User: How does this minibinder sit on its target, a bacterial universal stress protein?
Target: MYSKILVPLDGSTRAETILPHALSLATKYQAKLLLLQVVEPVVAMVTPYDMVPYVDNEAAERQLQEARSYLASKEGEVRGQGINVKTIVESGPVVTAILDVAEREKADLIAMASHGRTGLSRVFYGSVAAGILHKADRPLLLIRASD
Starting binder: GEEEREKTEKKVIKAQKEFLKTLETPIENKNGIKFLMRLRPKSDDPEEKERRIEIALKVIKHILENQ

Here is the predicted structure of the unmutated complex.
């Protein structure tokens, strides 16, 4: 039986605490991992006229390249364990992007970490995890990263 | 349609699915592992419901093994 597990990551070690769980499930059940990082647009400055918001394209491209590089490293680790893996970088609001990718890729499970409020990461999965928990239309494995 | 299957096994599987359908509250253990069995698919596809139950049982087994 083949399953697809969507694994949202953000470059933090706390988000990566989902990986042992995802790898164990993928090994036991011959599942493919879809490693996803969502990059939110960088808005550098509202113009003085307030009529033309703009995106800092250089910062956005740097974020995309950093996400690709990060996921390529994780892909190598996953493939080193003999697990089928695909990487995905997506732009936009995080909860929407995760759900859209899950639907597009036909993921059978979303597996991700939720950071506690006392976590050190600048990315707080608490609000993302709450949004996914509220809006998910498919099975969701959510772990709490502990210190 | 009437496919050739064990009627008793089919009844047990159906009862498990109906029970799991009523548990759309997240399942959580003391280690902070939380699982939401979202069993209502976007469509009325019965095969997708069966896949979701199958996946849910596998994830629950994983949670129990990691206590």
């Amino acid at each position: 039986m083949y399953s697809k597990i969507l694994v949202p990551l953000d470059g933090s070690t706390r988000a990566e605490t989902i990986l042992p769980h995802a790898l164990s499930l993928a090994t036991k059940y011959q599942a493919k991992l879809l490693l996803l990082q969502v990059v939110e647009p960088v808005v550098a400055m509202v113009t003085p006229y307030d009529m033309v918001p703009y995106v800092d394209n250089e910062a956005a491209e740097r974020q995309l390249q950093e996400a690709r590089s990060y996921l390529a490293s994780k892909e190598g680790e996953v493939r080193g364990q003999g697990i089928n893996v695909k990487t995905i970088v997506e732009s936009g609001p995080v909860v929407t992007a995760i759900l859209d990718v899950a639907e597009r890729e036909k993921a059978d499970l979303i597996a991700m970490a939720s950071h506690g409020r006392t976590g050190l990461s600048r990315v707080f999965y608490g609000s993302v995890a709450a949004g996914i928990l509220h809006k998910a239309d498919r099975p969701l494995l959510l772990i709490r990263a502990s210190d | 349609g009437e496919e050739e299957r064990e009627k008793t096994e089919k009844k047990v599987i159906k009862a498990q699915k109906e029970f799991l359908k009523t548990l759309e509250t997240p399942i959580e253990n003391k280690n902070g592992i939380k699982f939401l069995m979202r069993l209502r698919p976007k469509s009325d596809d019965p095969e997708e419901k069966e896949r979701r139950i199958e996946i849910a049982l596998k994830v629950i087994k994983h949670i129990l093994e990691n206590q």

Model: The binder's second strand pairs with a target strand, its Gly32, Lys34 and Leu36 making backbone hydrogen bonds to target Arg144, Leu142 and Leu140, respectively. Its second helix lays Ile55 on target Pro139 and Val59 on target Leu109 and Leu141, with salt bridges on either side. All structures and binding outcomes here are computed, and none has been measured. Each design mutates the best binder so far, called the template.

User: Is the design with tyrosine in place of Lys42 and serine in place of Arg51 an improvement?

Model: No, it's a predicted step backward. Lys42 and Arg51 form salt bridges with target Glu103 and Asp108, respectively. Neutral replacements cannot keep these, which may explain the decline, though the design has no reliable pose to inspect.

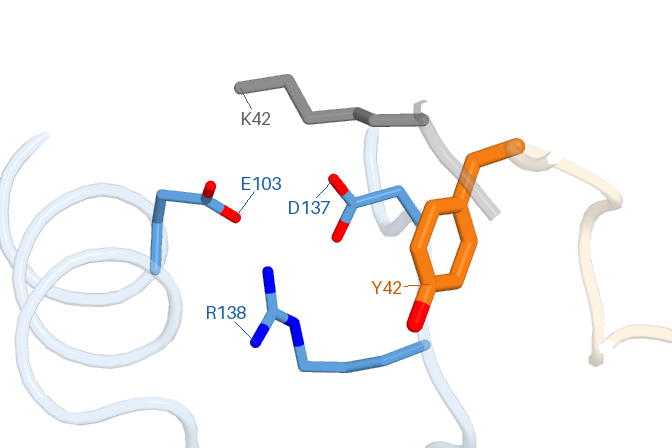
Tyrosine (orange) in place of Lys42 (gray), with target Glu103, Asp137 and Arg138 (blue). Each close-up shows one of several predicted models, with close polar atoms joined by dashes; the description keeps to bonds found in a majority of the models.

User: Does serine in place of Arg51, with leucine in place of Glu65, weaken or strengthen binding?

Model: It weakens predicted binding. The helix gives up the charges that pair with target Asp108 and Lys28, and its placement becomes uncertain. Either loss could be responsible.

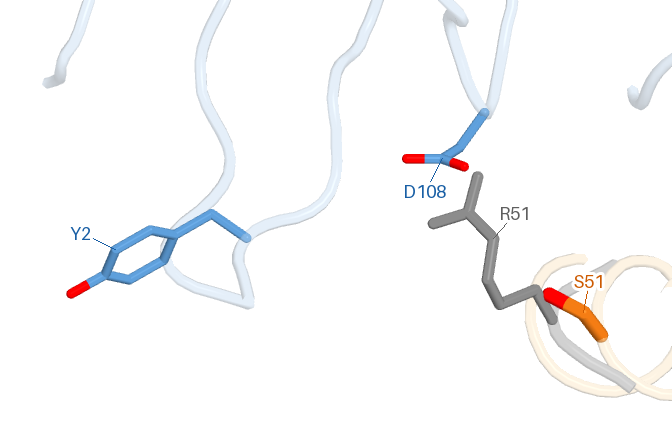
Serine in place of Arg51, with target Tyr2 and Asp108.

User: What is the verdict on phenylalanine in place of Pro26 and asparagine in place of Arg51: tighter, looser or the same?

Model: Looser, as modelled, with no dependable pose. Pro26 rests against target Leu133, where a larger ring may fit poorly, and asparagine lacks the charge to pair with target Asp108.

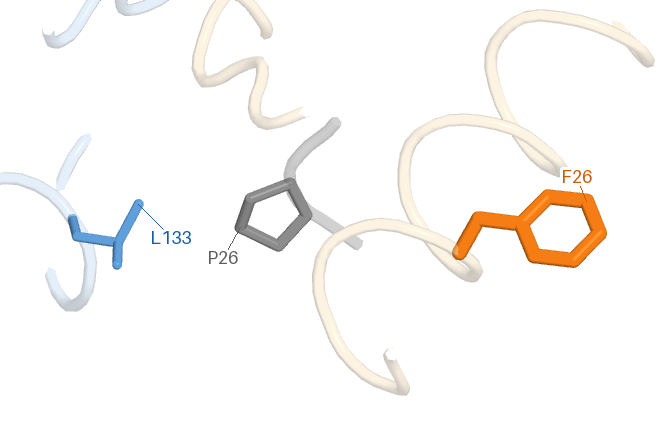
Phenylalanine in place of Pro26, overlaid on the earlier pose, with target Leu133.

User: In the model, does glutamate in place of both Arg51 and His62 tighten or loosen the complex?

Model: It loosens the modelled complex. In the template, His62 hydrogen-bonds to target His21 and touches target Leu25. The new arrangement is unresolved, but acids facing that leucine and target Asp108 are plausibly unfavorable.

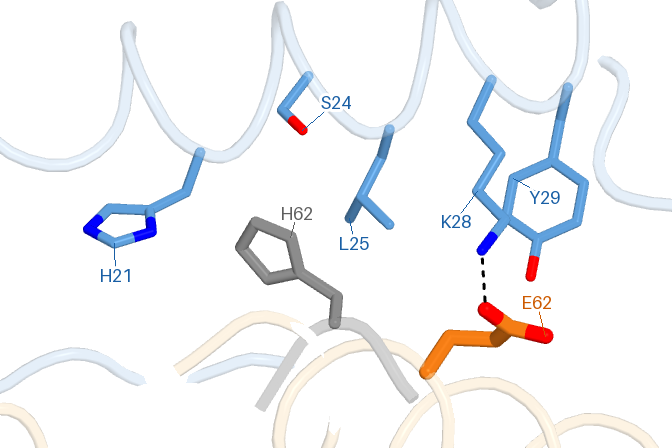
Glutamate in place of His62, with target His21, Ser24, Leu25 and Lys28.

User: Is lysine in place of Ile33, with valine in place of Glu54, an improvement?

Model: No, predicted binding slips, and the pose is in doubt. Ile33 lies against target Ile143, a nonpolar contact that lysine may suit less well. Glu54 has no stable target partner, but valine could destabilize its helix.

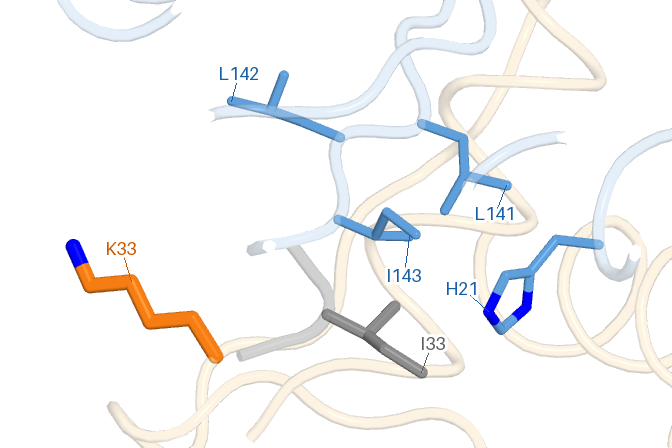
Lysine in place of Ile33, overlaid on the earlier pose, with target His21 and Ile143.

User: Does proline in place of Gly32, with aspartate in place of Arg51, weaken or strengthen binding?

Model: It weakens computed binding, leaving no clear placement. Gly32 bonds to the backbone of target Arg144, and proline, rigid and lacking an amide hydrogen, may disrupt that pairing. Aspartate could also repel target Asp108.

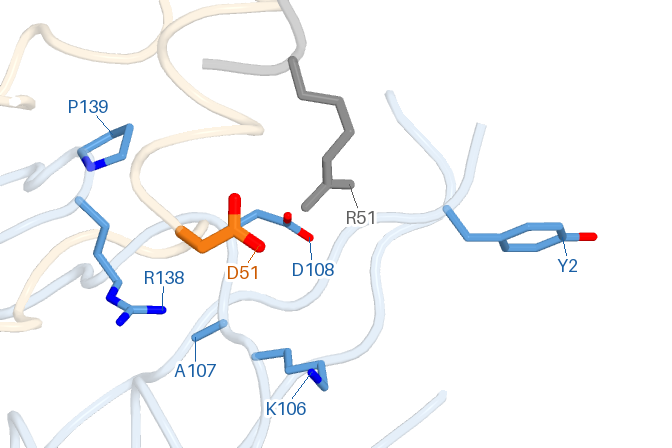
Aspartate in place of Arg51, overlaid on the earlier pose, with target Asp108, Arg138 and Pro139.

User: Give a verdict on leucine in place of both Ile33 and Lys61: tighter, looser or the same?

Model: About the same in the prediction, so the starting design remains the template. Leu33 only grazes target His21 and Ile143, and Leu61 loses lysine's faint contact with target Tyr29. Binder Leu36 and Met37 gain contacts with target Leu142 and Pro139, while binder Arg38 leaves target Arg138. These changes may cancel.

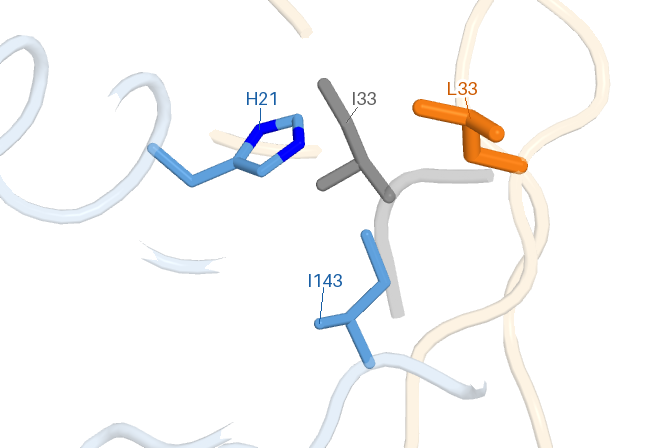
Leucine in place of Ile33, with the old binder overlaid on the new pose, beside target His21 and Ile143.

User: Does proline in place of Glu54, with glutamate in place of Ile55, tighten or loosen the complex?

Model: It loosens the modelled complex, whose geometry is now uncertain. Ile55 sits against target Asp108 and Pro139, so glutamate would trade nonpolar packing for a charge beside another acid. Proline may also kink the helix.

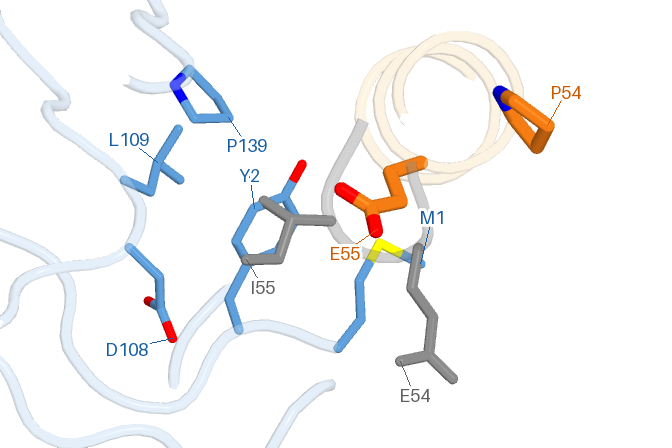
Proline in place of Glu54 and glutamate in place of Ile55, with target Asp108, Leu109 and Pro139.

User: Is histidine in place of Phe35, with lysine in place of Glu65, an improvement?

Model: No, it's a computed step backward, without a trustworthy pose. Phe35 covers target Pro139, Leu140 and Leu141, a nonpolar stretch probably less suited to histidine. Lysine also reverses the charge that pairs with target Lys28.

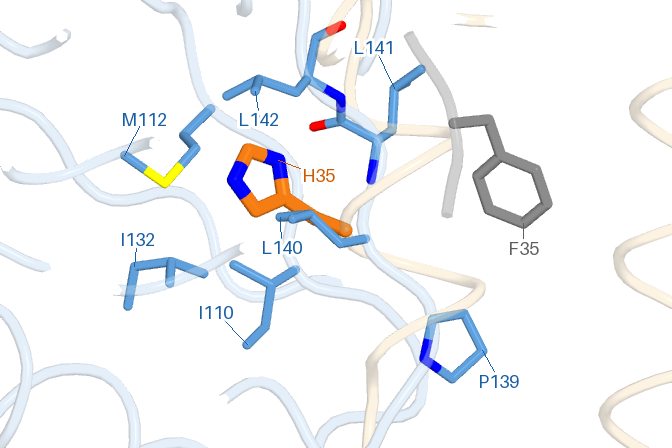
Histidine in place of Phe35, overlaid on the earlier pose, with target Pro139, Leu140 and Leu141.

User: Does glutamine in place of Asn31, with lysine in place of Gly32, weaken or strengthen binding?

Model: It weakens predicted binding. Asn31 brushes target Arg144, and Gly32 bonds to that residue's backbone. The new contacts are unclear, but lysine may repel the arginine or resist a backbone shape that glycine allows.

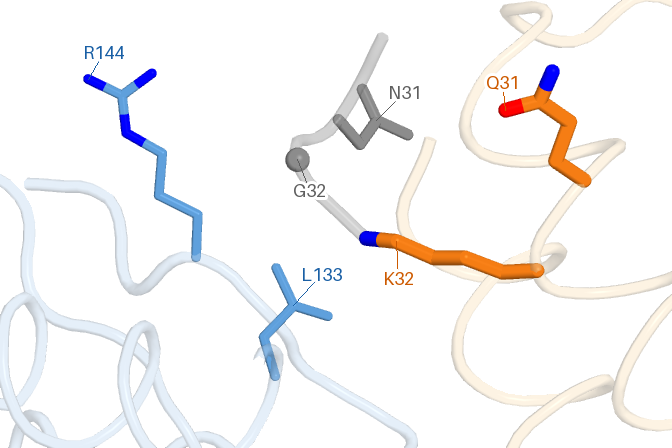
Glutamine in place of Asn31 and lysine in place of Gly32, overlaid on the earlier pose, with target Leu133 and Arg144.

User: Is binding tighter, looser or the same with aspartate in place of Glu54 and valine in place of Lys58?

Model: Looser, by prediction, with no settled pose. Lys58 reaches target Met1 and Tyr29, which valine may be too short to do. Both new residues also favor helices less than those they replace.

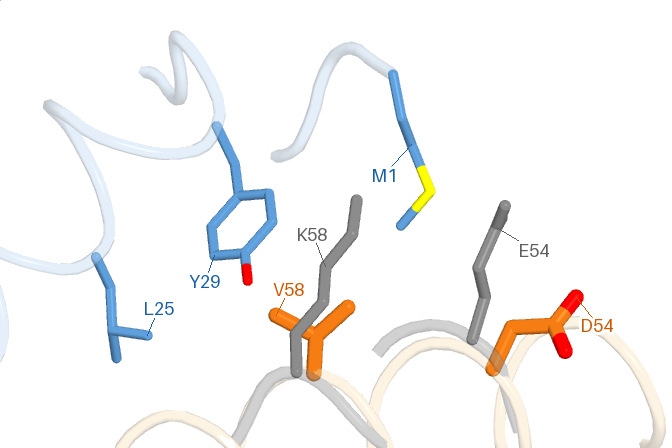
Aspartate in place of Glu54 and valine in place of Lys58, with target Met1, Leu25 and Tyr29.

User: Does tyrosine in place of Gln16, with aspartate in place of Arg52, tighten or loosen the complex?

Model: It tightens the modelled complex greatly, and this design becomes the template. Position 16, in the first helix, has no stable target contact before or after. Asp52 still touches target Pro139 but loses arginine's contacts with target Asp137 and Arg138.

These local changes don't explain the gain. The binder also shifts, however, and its strand pairing slides by two residues: Lys34 now bonds to the backbone of target Arg144, and Leu36 to that of target Leu142. Binder Phe35 reaches target Ile143, which Ile33 leaves. This alignment may fit better, though neither mutation can be credited alone.

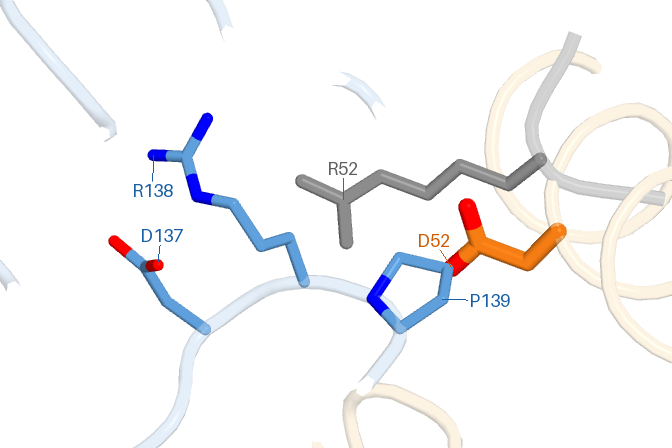
Aspartate in place of Arg52, with target Asp137, Arg138 and Pro139.

User: Is glutamate in place of Ile33, with arginine in place of Asp52, an improvement over this template?

Model: Yes, a large predicted improvement, and both mutations join Tyr16 in the template. Where Ile33 simply leans on target His21, Glu33 hydrogen-bonds to it and lies against target Ile143. The restored Arg52 forms a salt bridge with target Asp137 and bonds to its backbone, though it also sits against the like-charged target Arg138. Binder Phe35 gains contacts with target His21 and Leu142, while binder Gln67 lets go of that histidine. The new polar pairings plausibly help, but their shares are unknown.

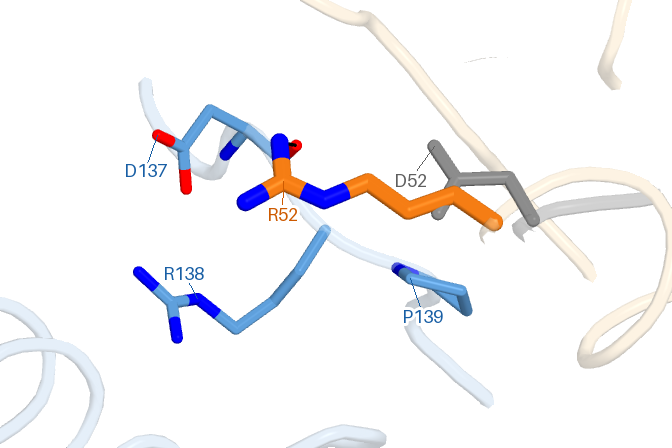
Arginine in place of Asp52, with target Asp137, Arg138 and Pro139.

User: Does alanine in place of Phe35, with tyrosine in place of Leu36, weaken or strengthen binding?

Model: It weakens predicted binding sharply, and no reliable pose emerges. Phe35 spans target His21, Leu141, Leu142 and Ile143, a surface alanine is too small to cover. Tyrosine may also crowd the spot where Leu36 meets target Leu142.

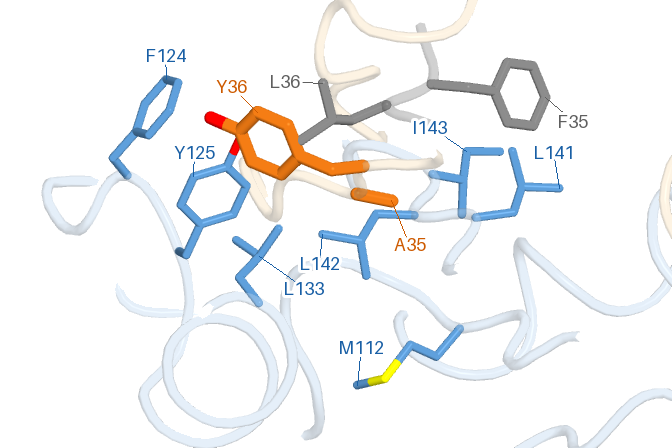
Alanine in place of Phe35 and tyrosine in place of Leu36, overlaid on the earlier pose, with target Leu141, Leu142 and Ile143.

User: What is the verdict on glutamate in place of Arg51 and asparagine in place of Arg52?

Model: Much looser, as computed. The arginines form salt bridges with target Asp108 and Asp137, respectively. The new placement is uncertain, but reversing one charge and removing the other probably undoes both links.

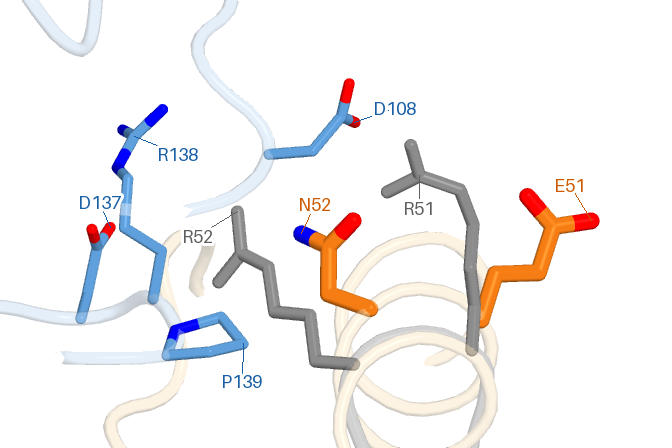
Glutamate in place of Arg51 and asparagine in place of Arg52, overlaid on the earlier pose, with target Asp108 and Asp137.

User: Does glutamine in place of Glu33, with lysine in place of Arg52, tighten or loosen the complex?

Model: It loosens the modelled complex greatly, although both mutations are conservative. Gln33 keeps the contacts with target His21 and Ile143. Lys52 still bonds to the backbone of target Asp137 but loses the salt bridge and the packing against target Arg138. Binder Asn66 also loses its hydrogen bond to target Ser24. Arginine's broad tip may engage backbone and side chain together better than lysine can, but the lost charge at position 33 could matter too.

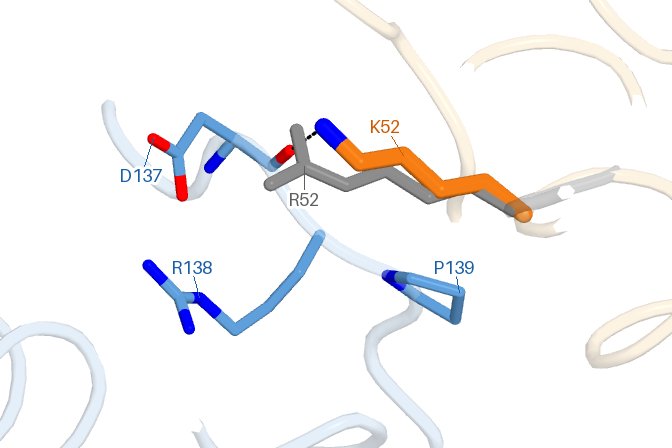
Lysine in place of Arg52, with target Asp137, Arg138 and Pro139.

User: Is leucine in place of Arg51, with serine in place of Ile55, an improvement?

Model: No, it's a large predicted step backward, with the pose unresolved. Leucine cannot form the salt bridge to target Asp108, and small, polar serine probably loses isoleucine's packing against that residue and target Pro139.

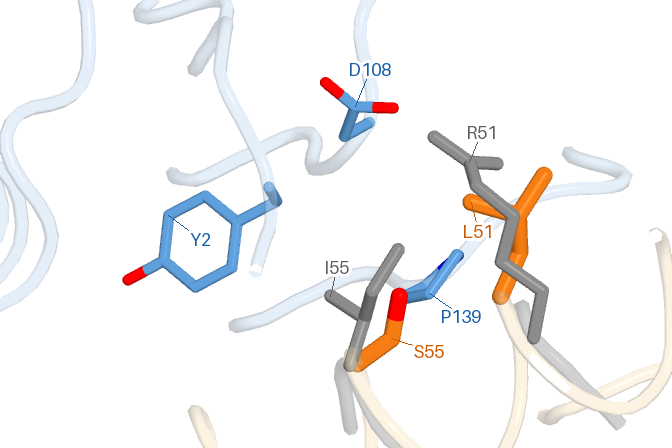
Leucine in place of Arg51 and serine in place of Ile55, overlaid on the earlier pose, with target Asp108 and Pro139.

User: Does valine in place of Phe35, with arginine in place of Lys58, weaken or strengthen binding?

Model: It weakens computed binding severely, leaving no convincing placement. Valine is nonpolar but probably too small to fill Phe35's space between target His21 and the target strand. Arginine keeps Lys58's charge, yet may fit differently against target Tyr29.

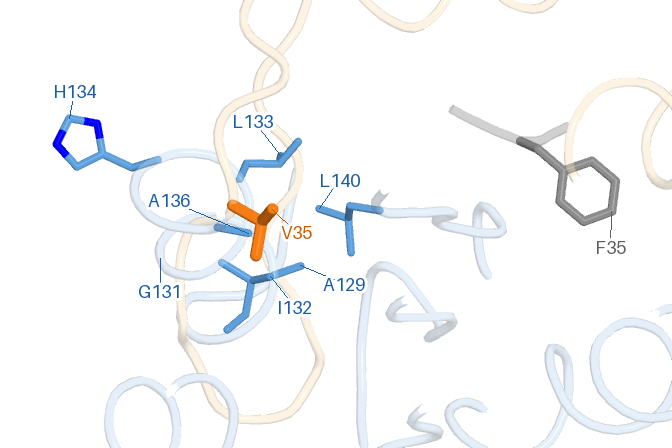
Valine in place of Phe35, overlaid on the earlier pose, with target Ile132, Leu133 and Leu140.

User: Is binding tighter, looser or the same with serine in place of Glu33 and arginine in place of Leu36?

Model: Far looser in the prediction, and the new contacts are uncertain. Serine may not reach target His21 as Glu33 does, and arginine would bring a charge to where Leu36 meets the nonpolar target Leu142.

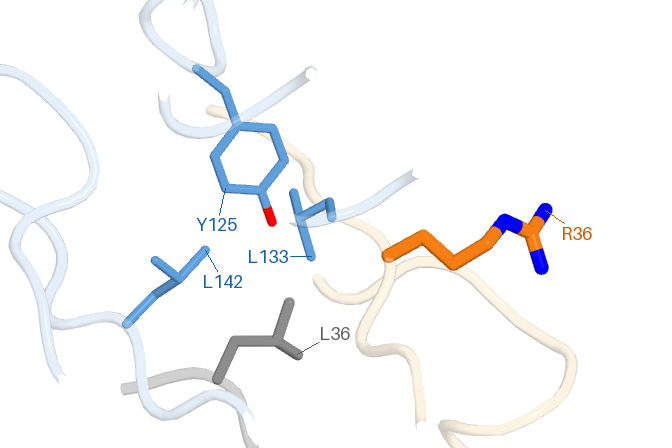
Arginine in place of Leu36, overlaid on the earlier pose, with target Tyr125, Leu133 and Leu142.

User: Which design is best overall?

Model: The one with tyrosine in place of Gln16 and glutamate in place of Ile33, with Arg52 restored. It is predicted to bind far better than the start, and its interface is modelled with confidence.
Its sequence: GEEEREKTEKKVIKAYKEFLKTLETPIENKNGEKFLMRLRPKSDDPEEKERRIEIALKVIKHILENQ

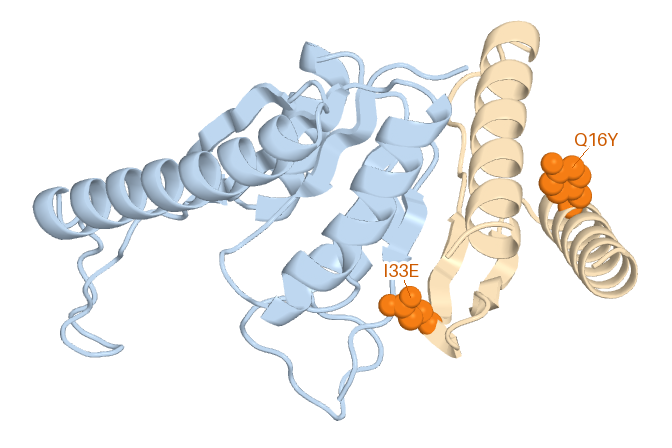
The final complex, with the target pale blue, the binder pale orange and the side chains that differ from the start as orange spheres.

User: What does this target want from a binder?

Model: The predictions favor a strand whose Lys34, Leu36 and Arg38 pair with the backbone of target Arg144, Leu142 and Leu140. Along it, they favor a large nonpolar ring at 35, leucine at 36, and glutamate at 33 reaching target His21. Tyr16 accompanies this alignment, but its role is unexplained.

On the helix, they favor arginines at 51 and 52 for target Asp108 and Asp137, and nonpolar residues at 55, 59 and 63 over target Pro139, Leu109 and Leu141, although 59 and 63 are supported by contacts alone. Binder Lys58 meets target Tyr29, while binder His62 and Asn66 hydrogen-bond to target Ser24.

They disfavor losing the positive charge at 51, shrinking Phe35, making 55 polar, and putting proline in the pairing strand or the helix. Even conservative swaps at 33 and 52 can be costly together. Because the mutations all come in pairs, each single-position preference remains an inference.